Researcher: Which surface does this nanobody cover on the Ruegeria phosphopantetheine-binding protein?

Target: MEKRPTLETIRKDVLSFLDDVPDDHENLLDYGLNSIEFMTLVARWEAKGIRADFNSLARNPTMGAILSVLGDQLAAAGDLIDG

Starting nanobody: QVQLVESGGGLVQTGGSLRLSCAASGRTSNIDAFGWFRQAPGKEREFVSSIDTSRGKTFYANSVKGRFTISRDNAKNTVYLQMNSLKAEDTAVYYCAAVETISDDDGNRVMQFYWGQGTQVTVSS

Folding the sequences together gives this model.
Amino acid sequence: MEKRPTLETIRKDVLSFLDDVPDDHENLLDYGLNSIEFMTLVARWEAKGIRADFNSLARNPTMGAILSVLGDQLAAAGDLIDG
Amino acid sequence: QVQLVESGGGLVQTGGSLRLSCAASGRTSNIDAFGWFRQAPGKEREFVSSIDTSRGKTFYANSVKGRFTISRDNAKNTVYLQMNSLKAEDTAVYYCAAVETISDDDGNRVMQFYWGQGTQVTVSS
Repeated sequence: MEKRPTLETIRKDVLSFLDDVPDDHENLLDYGLNSIEFMTLVARWEAKGIRADFNSLARNPTMGAILSVLGDQLAAAGDLIDG
Repeated sequence: QVQLVESGGGLVQTGGSLRLSCAASGRTSNIDAFGWFRQAPGKEREFVSSIDTSRGKTFYANSVKGRFTISRDNAKNTVYLQMNSLKAEDTAVYYCAAVETISDDDGNRVMQFYWGQGTQVTVSS
């Protein structure tokens, strides 16, 4: 299994596709994230053992939603969460 | 609004090959990307591969890199998945997906996924 991600790692993954840093409630599609980049992020997280709910995130593509959904999974997997 | 029809699934031996096709029809001009996902019995649907419609950039799950190739016919709205060196772990229903960017009721941009009905791939030893 790949190294476990942290919330900071997840944030950096998303920001790597953007020129600017949106507010956590702002829509990532308005800041340049496209559908293929979104699928790429999902694939990265799945390779690290996270089961991403991409349908839910696709309908609310914000940093806040991503960190909330993935953070809940990381917390639930307590012995696998470490930065 | 977008219909996706997969074909090409079947029974194949370990080490064999299959080529899946996905024909898209309907209102397809706004599709940003196509992808393949798969779902094995008792498991969640997982990403396999994707291709964007603008430049043809491709992505693959680590479990299929080097064995599977996604491609798109420029003259048709048809996407293919060439699957080589098949393993028992590749047994699943394979779904074609298409994605477009739309506005929701509040005017926010969101992604809309469309799914095919799936085609069964069974890899036997």

Modeller: A mostly helical patch. With each chain numbered sequentially, the target presents hydrophobic L29, I36, F38, M39, F54 and A58 alongside polar D30, S35 and R59. CDR3 makes many of the contacts, joined by CDR1, CDR2 and the framework. All structures and outcomes here are computed predictions, untested by experiment.

Researcher: What do I51W and M111I do to the nanobody?

Modeller: The pair is predicted to be neutral, so the starting design remains the baseline. Like methionine, I111 packs against the target's L29, S35, F38 and A58 and keeps a backbone hydrogen bond to A58, suggesting either hydrophobic shape fits. W51 loses a marginal contact with target I36.

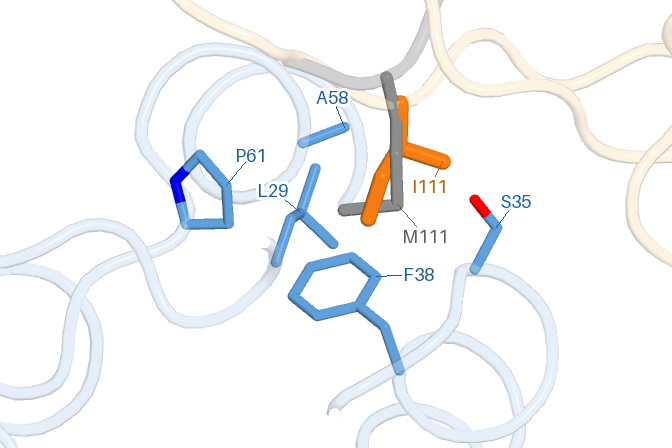
M111I near target L29, F38 and A58, with the old side chain gray, the new one orange and target residues blue. Each close-up shows one of several predicted models, with close polar atoms joined by dashes; a bond that most other predictions lack is treated as absent in the text.

Researcher: And A33S with K57N?

Modeller: Predicted binding improves, and this mutant becomes the baseline. In CDR1, alanine only grazes the target's I36 and M39, whereas serine's hydroxyl hydrogen-bonds to its S35. Binder Q112 also gains a hydrogen bond to target R59. Position 57 makes no lasting contact either way, though neither change is isolated.

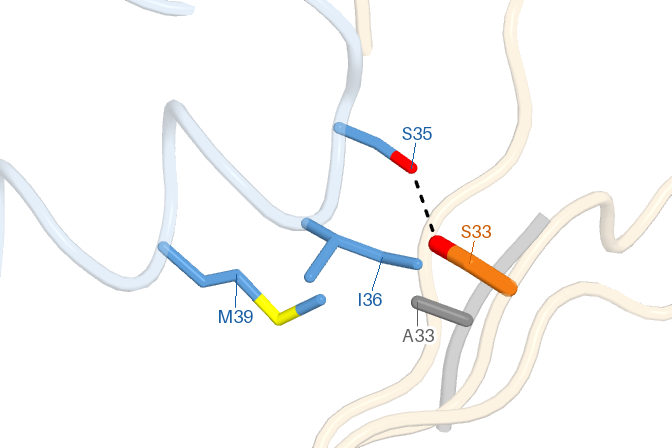
A33S beside target S35, I36 and M39.

Researcher: What about S50G and F59W in CDR2?

Modeller: Predicted binding is unchanged, and the baseline stays. Glycine gives up most of serine's packing against target I36, while tryptophan covers that residue more than phenylalanine does. The effects may cancel.

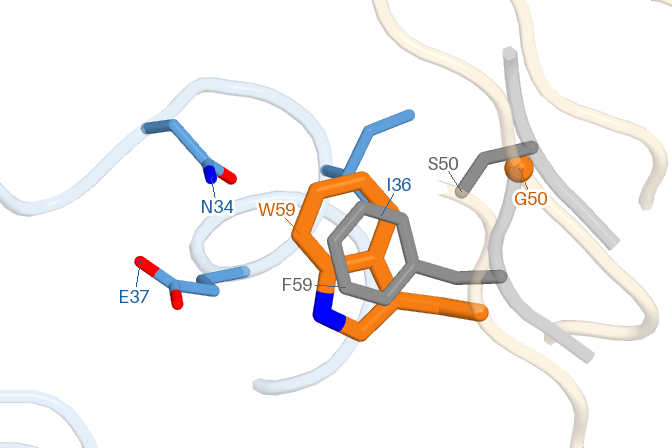
S50G and F59W around target I36.

Researcher: T101V and Q112E in CDR3?

Modeller: These are predicted to be neutral and are not kept. Glutamate turns the hydrogen bond to target R59 into a salt bridge, perhaps gaining little because charges are costly to desolvate. Valine, like threonine, only brushes target L29.

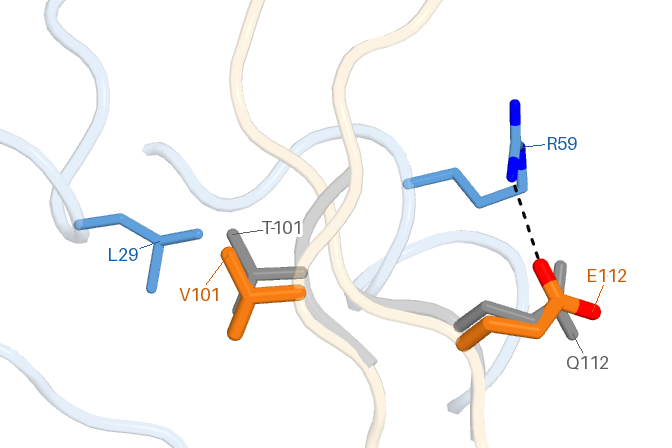
Q112E and T101V with target R59 and L29.

Researcher: How does S33T with R109Y fare?

Modeller: It is expected to be a far weaker binder and is dropped. In the baseline, R109 forms a salt bridge with target D30, lies against L29 and makes hydrogen bonds involving backbone with N27 and L29. Tyrosine cannot supply that charge, and S33's bond to target S35 is also at stake. The mutant has no reliable modelled pose, so its contacts are unknown.

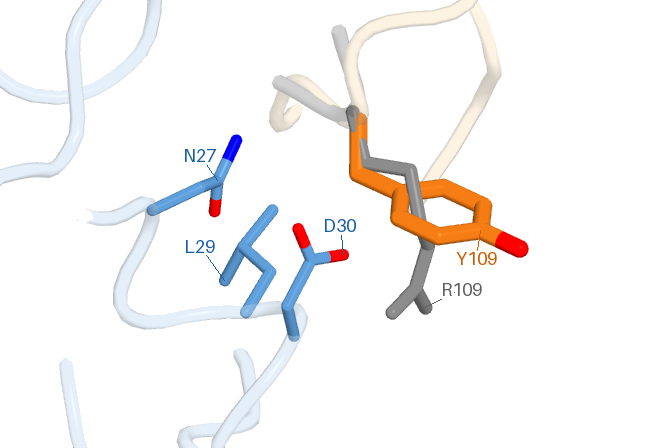
R109Y with target N27, L29 and D30.

Researcher: T101A and V110L?

Modeller: Predicted binding is reduced, so both are discarded. Leucine rests on target R59 as valine does, and position 101 still grazes target L29. Binder Q112 loses its hydrogen bond to R59, which may contribute.

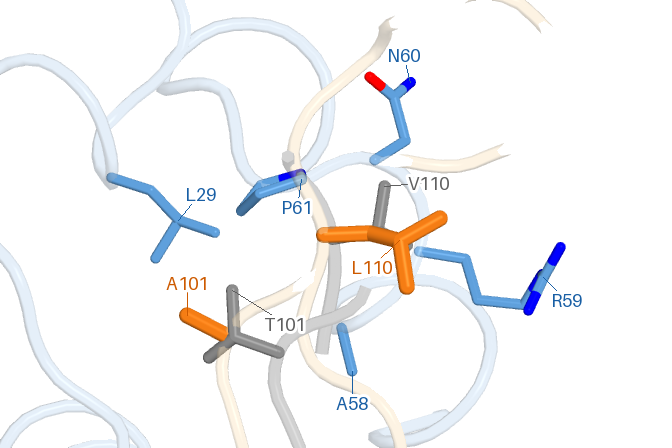
V110L and T101A near target R59 and L29.

Researcher: What happens with S33V and F113I?

Modeller: The prediction is neutral, leaving the baseline in place. Valine trades the hydrogen bond to target S35 for packing on S35 and M39. The smaller I113 leaves target F38 and M39, keeps A58 and reaches N55. Binder W115 gains a hydrogen bond to N55 while Q112 loses its bond to R59, so gains may offset losses.

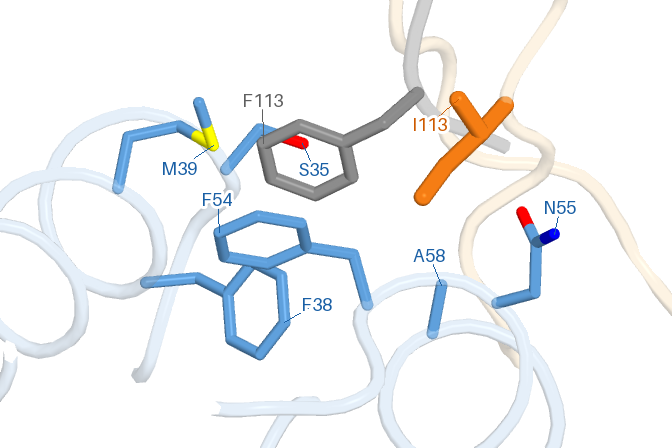
F113I among target F38, M39, N55 and A58.

Researcher: D32N with I102P?

Modeller: This mutant is predicted to be deleterious and is set aside. D32 loses its faint contact with target S35, I102 loses its own with target R59, and Q112's hydrogen bond goes too. Proline may constrain CDR3 unfavorably, but the removed charge could also matter.

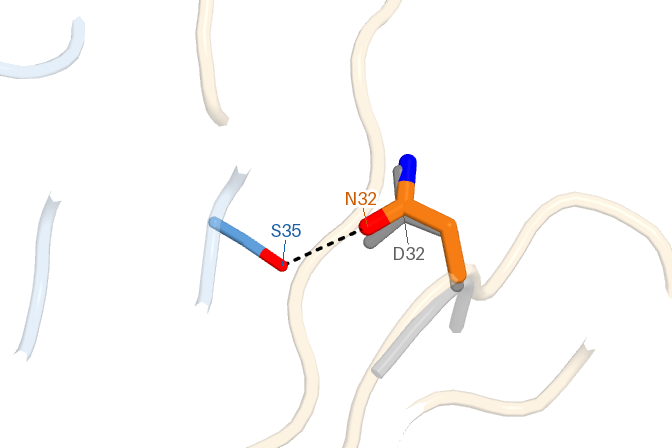
D32N beside target S35.

Researcher: I51R and D52F?

Modeller: Predicted binding holds level, and neither is retained. Phenylalanine keeps aspartate's packing on target I36 and adds N34, while position 51 stays at the fringe of I36. This edge seems tolerant of quite different chemistry.

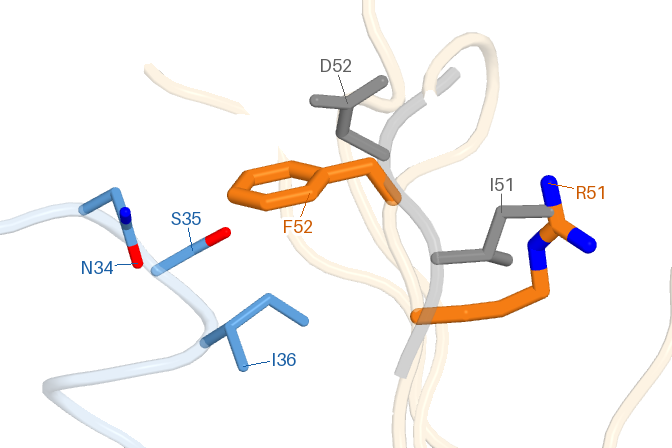
D52F and I51R near target N34 and I36.

Researcher: Suppose R109Y is paired with V99I?

Modeller: A weaker binder is expected, so the baseline stands. V99 normally sits against target S35 and M39, but this mutant cannot be placed with confidence. Both R109Y mutants share that problem, hinting that arginine's pairing with target D30 anchors the loop.

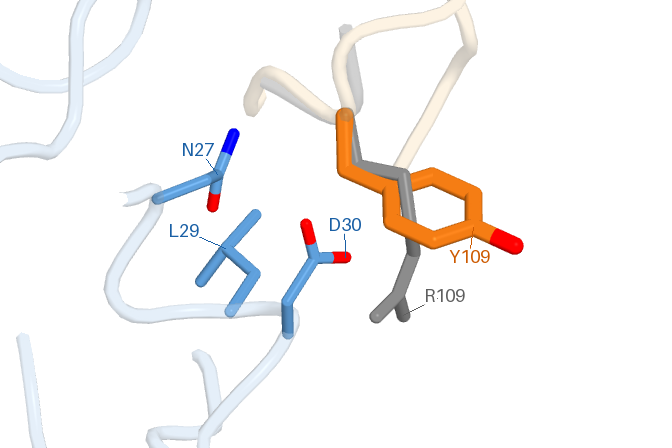
R109Y alongside target N27, L29 and D30.

Researcher: What of F59A with T101V?

Modeller: Predicted binding improves greatly, making this the baseline. Phenylalanine only skims target I36, whereas alanine packs against target T40. Binder D32 gains packing and a backbone hydrogen bond at target S35, while position 101 still just brushes L29. Removing the ring may let the nanobody settle better. T101V is neutral alongside Q112E, which points toward F59A without isolating it.

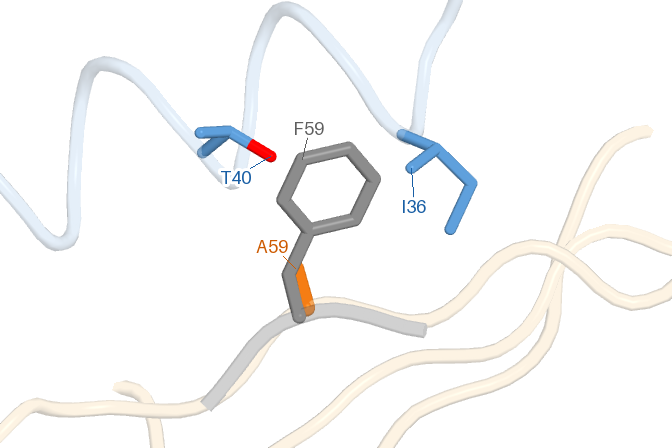
F59A near target I36 and T40, with the old binder laid onto the new pose.

Researcher: E100V and S103R?

Modeller: They are predicted to be beneficial and join the baseline. Neither CDR3 position touches the target steadily, before or after, and binder D32 loses some packing on S35, so contacts do not explain the gain. The added net positive charge might suit this acidic target.

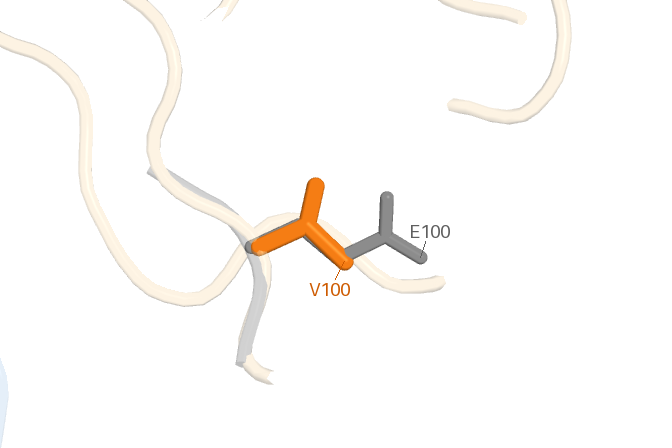
E100V, with no target residue close enough to draw.

Researcher: F34Y together with A59F?

Modeller: Predicted binding falls sharply, and the mutant is rejected. Y34 picks up a slight contact with target M39. In this baseline A59 lightly touches target I36 and T40, while the restored ring lies on T40 and A43. More contact evidently need not mean a better fit.

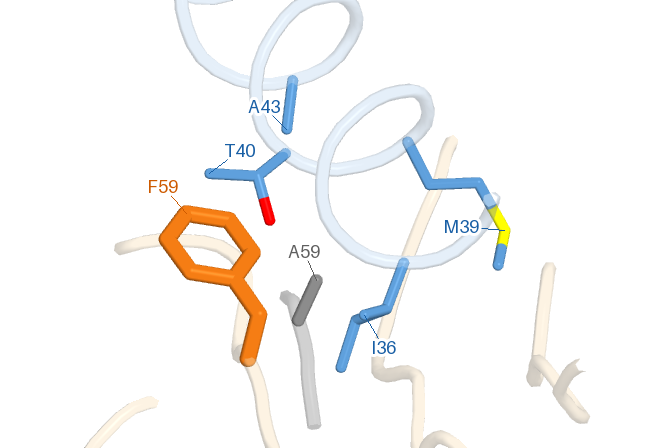
A59F near target I36, T40 and A43.

Researcher: And A59G with V99M?

Modeller: The pair is predicted to be strongly deleterious and is not adopted. Glycine loses alanine's light contacts, and methionine extends from target S35 onto M39. Binder F47 comes off M39 and W115 off target F54, despite new packing elsewhere. Either a looser CDR2 or crowding at position 99 could be responsible.

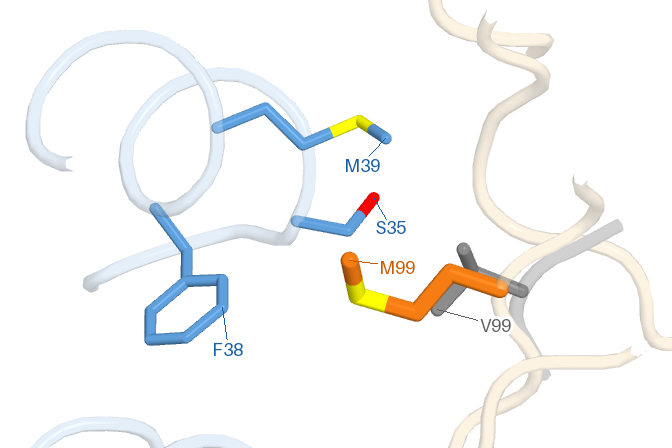
V99M beside target S35, F38 and M39.

Researcher: T53I with A59F?

Modeller: This is expected to be a much weaker binder, so the baseline holds. Position 53 stays clear of the target, while phenylalanine again sits on its T40, making the ring the likelier cause.

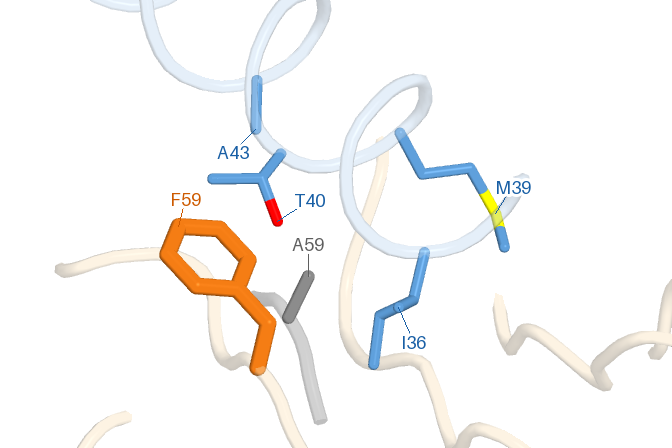
A59F with target I36, M39, T40 and A43.

Researcher: A59F with I102F?

Modeller: Predicted binding is greatly reduced, and neither is kept. F59 packs on target I36 and T40, and F102 newly reaches target R59, but framework F37 and W115 both leave target F54. The large loss in every A59F mutant suggests that bulk here disturbs the fit.

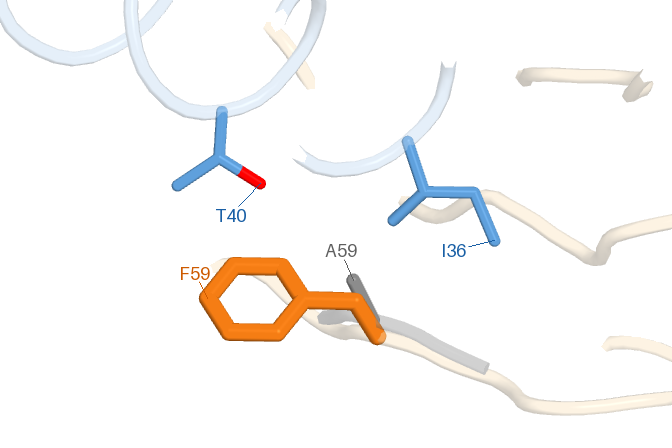
A59F near target I36 and T40, with the old binder laid onto the new pose.

Researcher: Which design is best overall?

Modeller: The one carrying A33S, K57N, F59A, E100V, T101V and S103R. It has a confidently modelled interface and is expected to be a far stronger binder than the start.

Final nanobody: QVQLVESGGGLVQTGGSLRLSCAASGRTSNIDSFGWFRQAPGKEREFVSSIDTSRGNTAYANSVKGRFTISRDNAKNTVYLQMNSLKAEDTAVYYCAAVVVIRDDDGNRVMQFYWGQGTQVTVSS

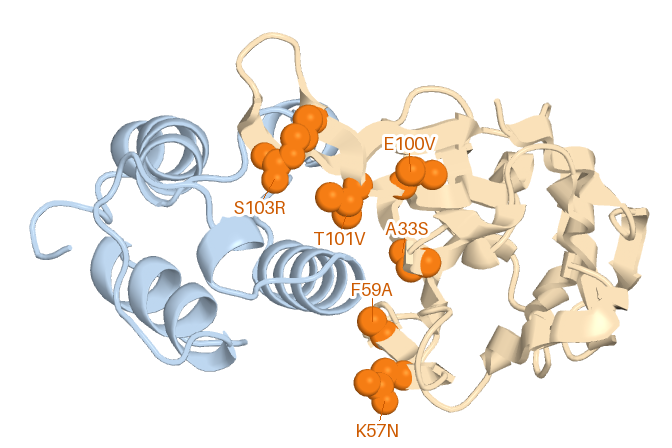
The final complex, with the target pale blue, the binder pale orange and changed side chains as orange spheres.

Researcher: What does this target want from a binder?

Modeller: The predictions favor hydrophobic cover for its L29, F38, M39, F54 and A58, supplied by binder M111 and F113 with the framework aromatics F37, F47 and W115. Isoleucine appears tolerated at 111 and 113. Around that core, they favor R109 opposite target D30, E44 opposite target R51, and the small polar D32 and S33 hydrogen-bonding to target S35, though valine can serve at 33.

Binder position 59, facing target I36 and T40, does best as alanine, and V100 with R103 helps without direct contact. The predictions argue against aromatic bulk at 59 and tyrosine at 109 and, less firmly, against glycine at 59, larger residues at 99 and proline at 102. Since all changes come in pairs, each single-residue preference remains an inference.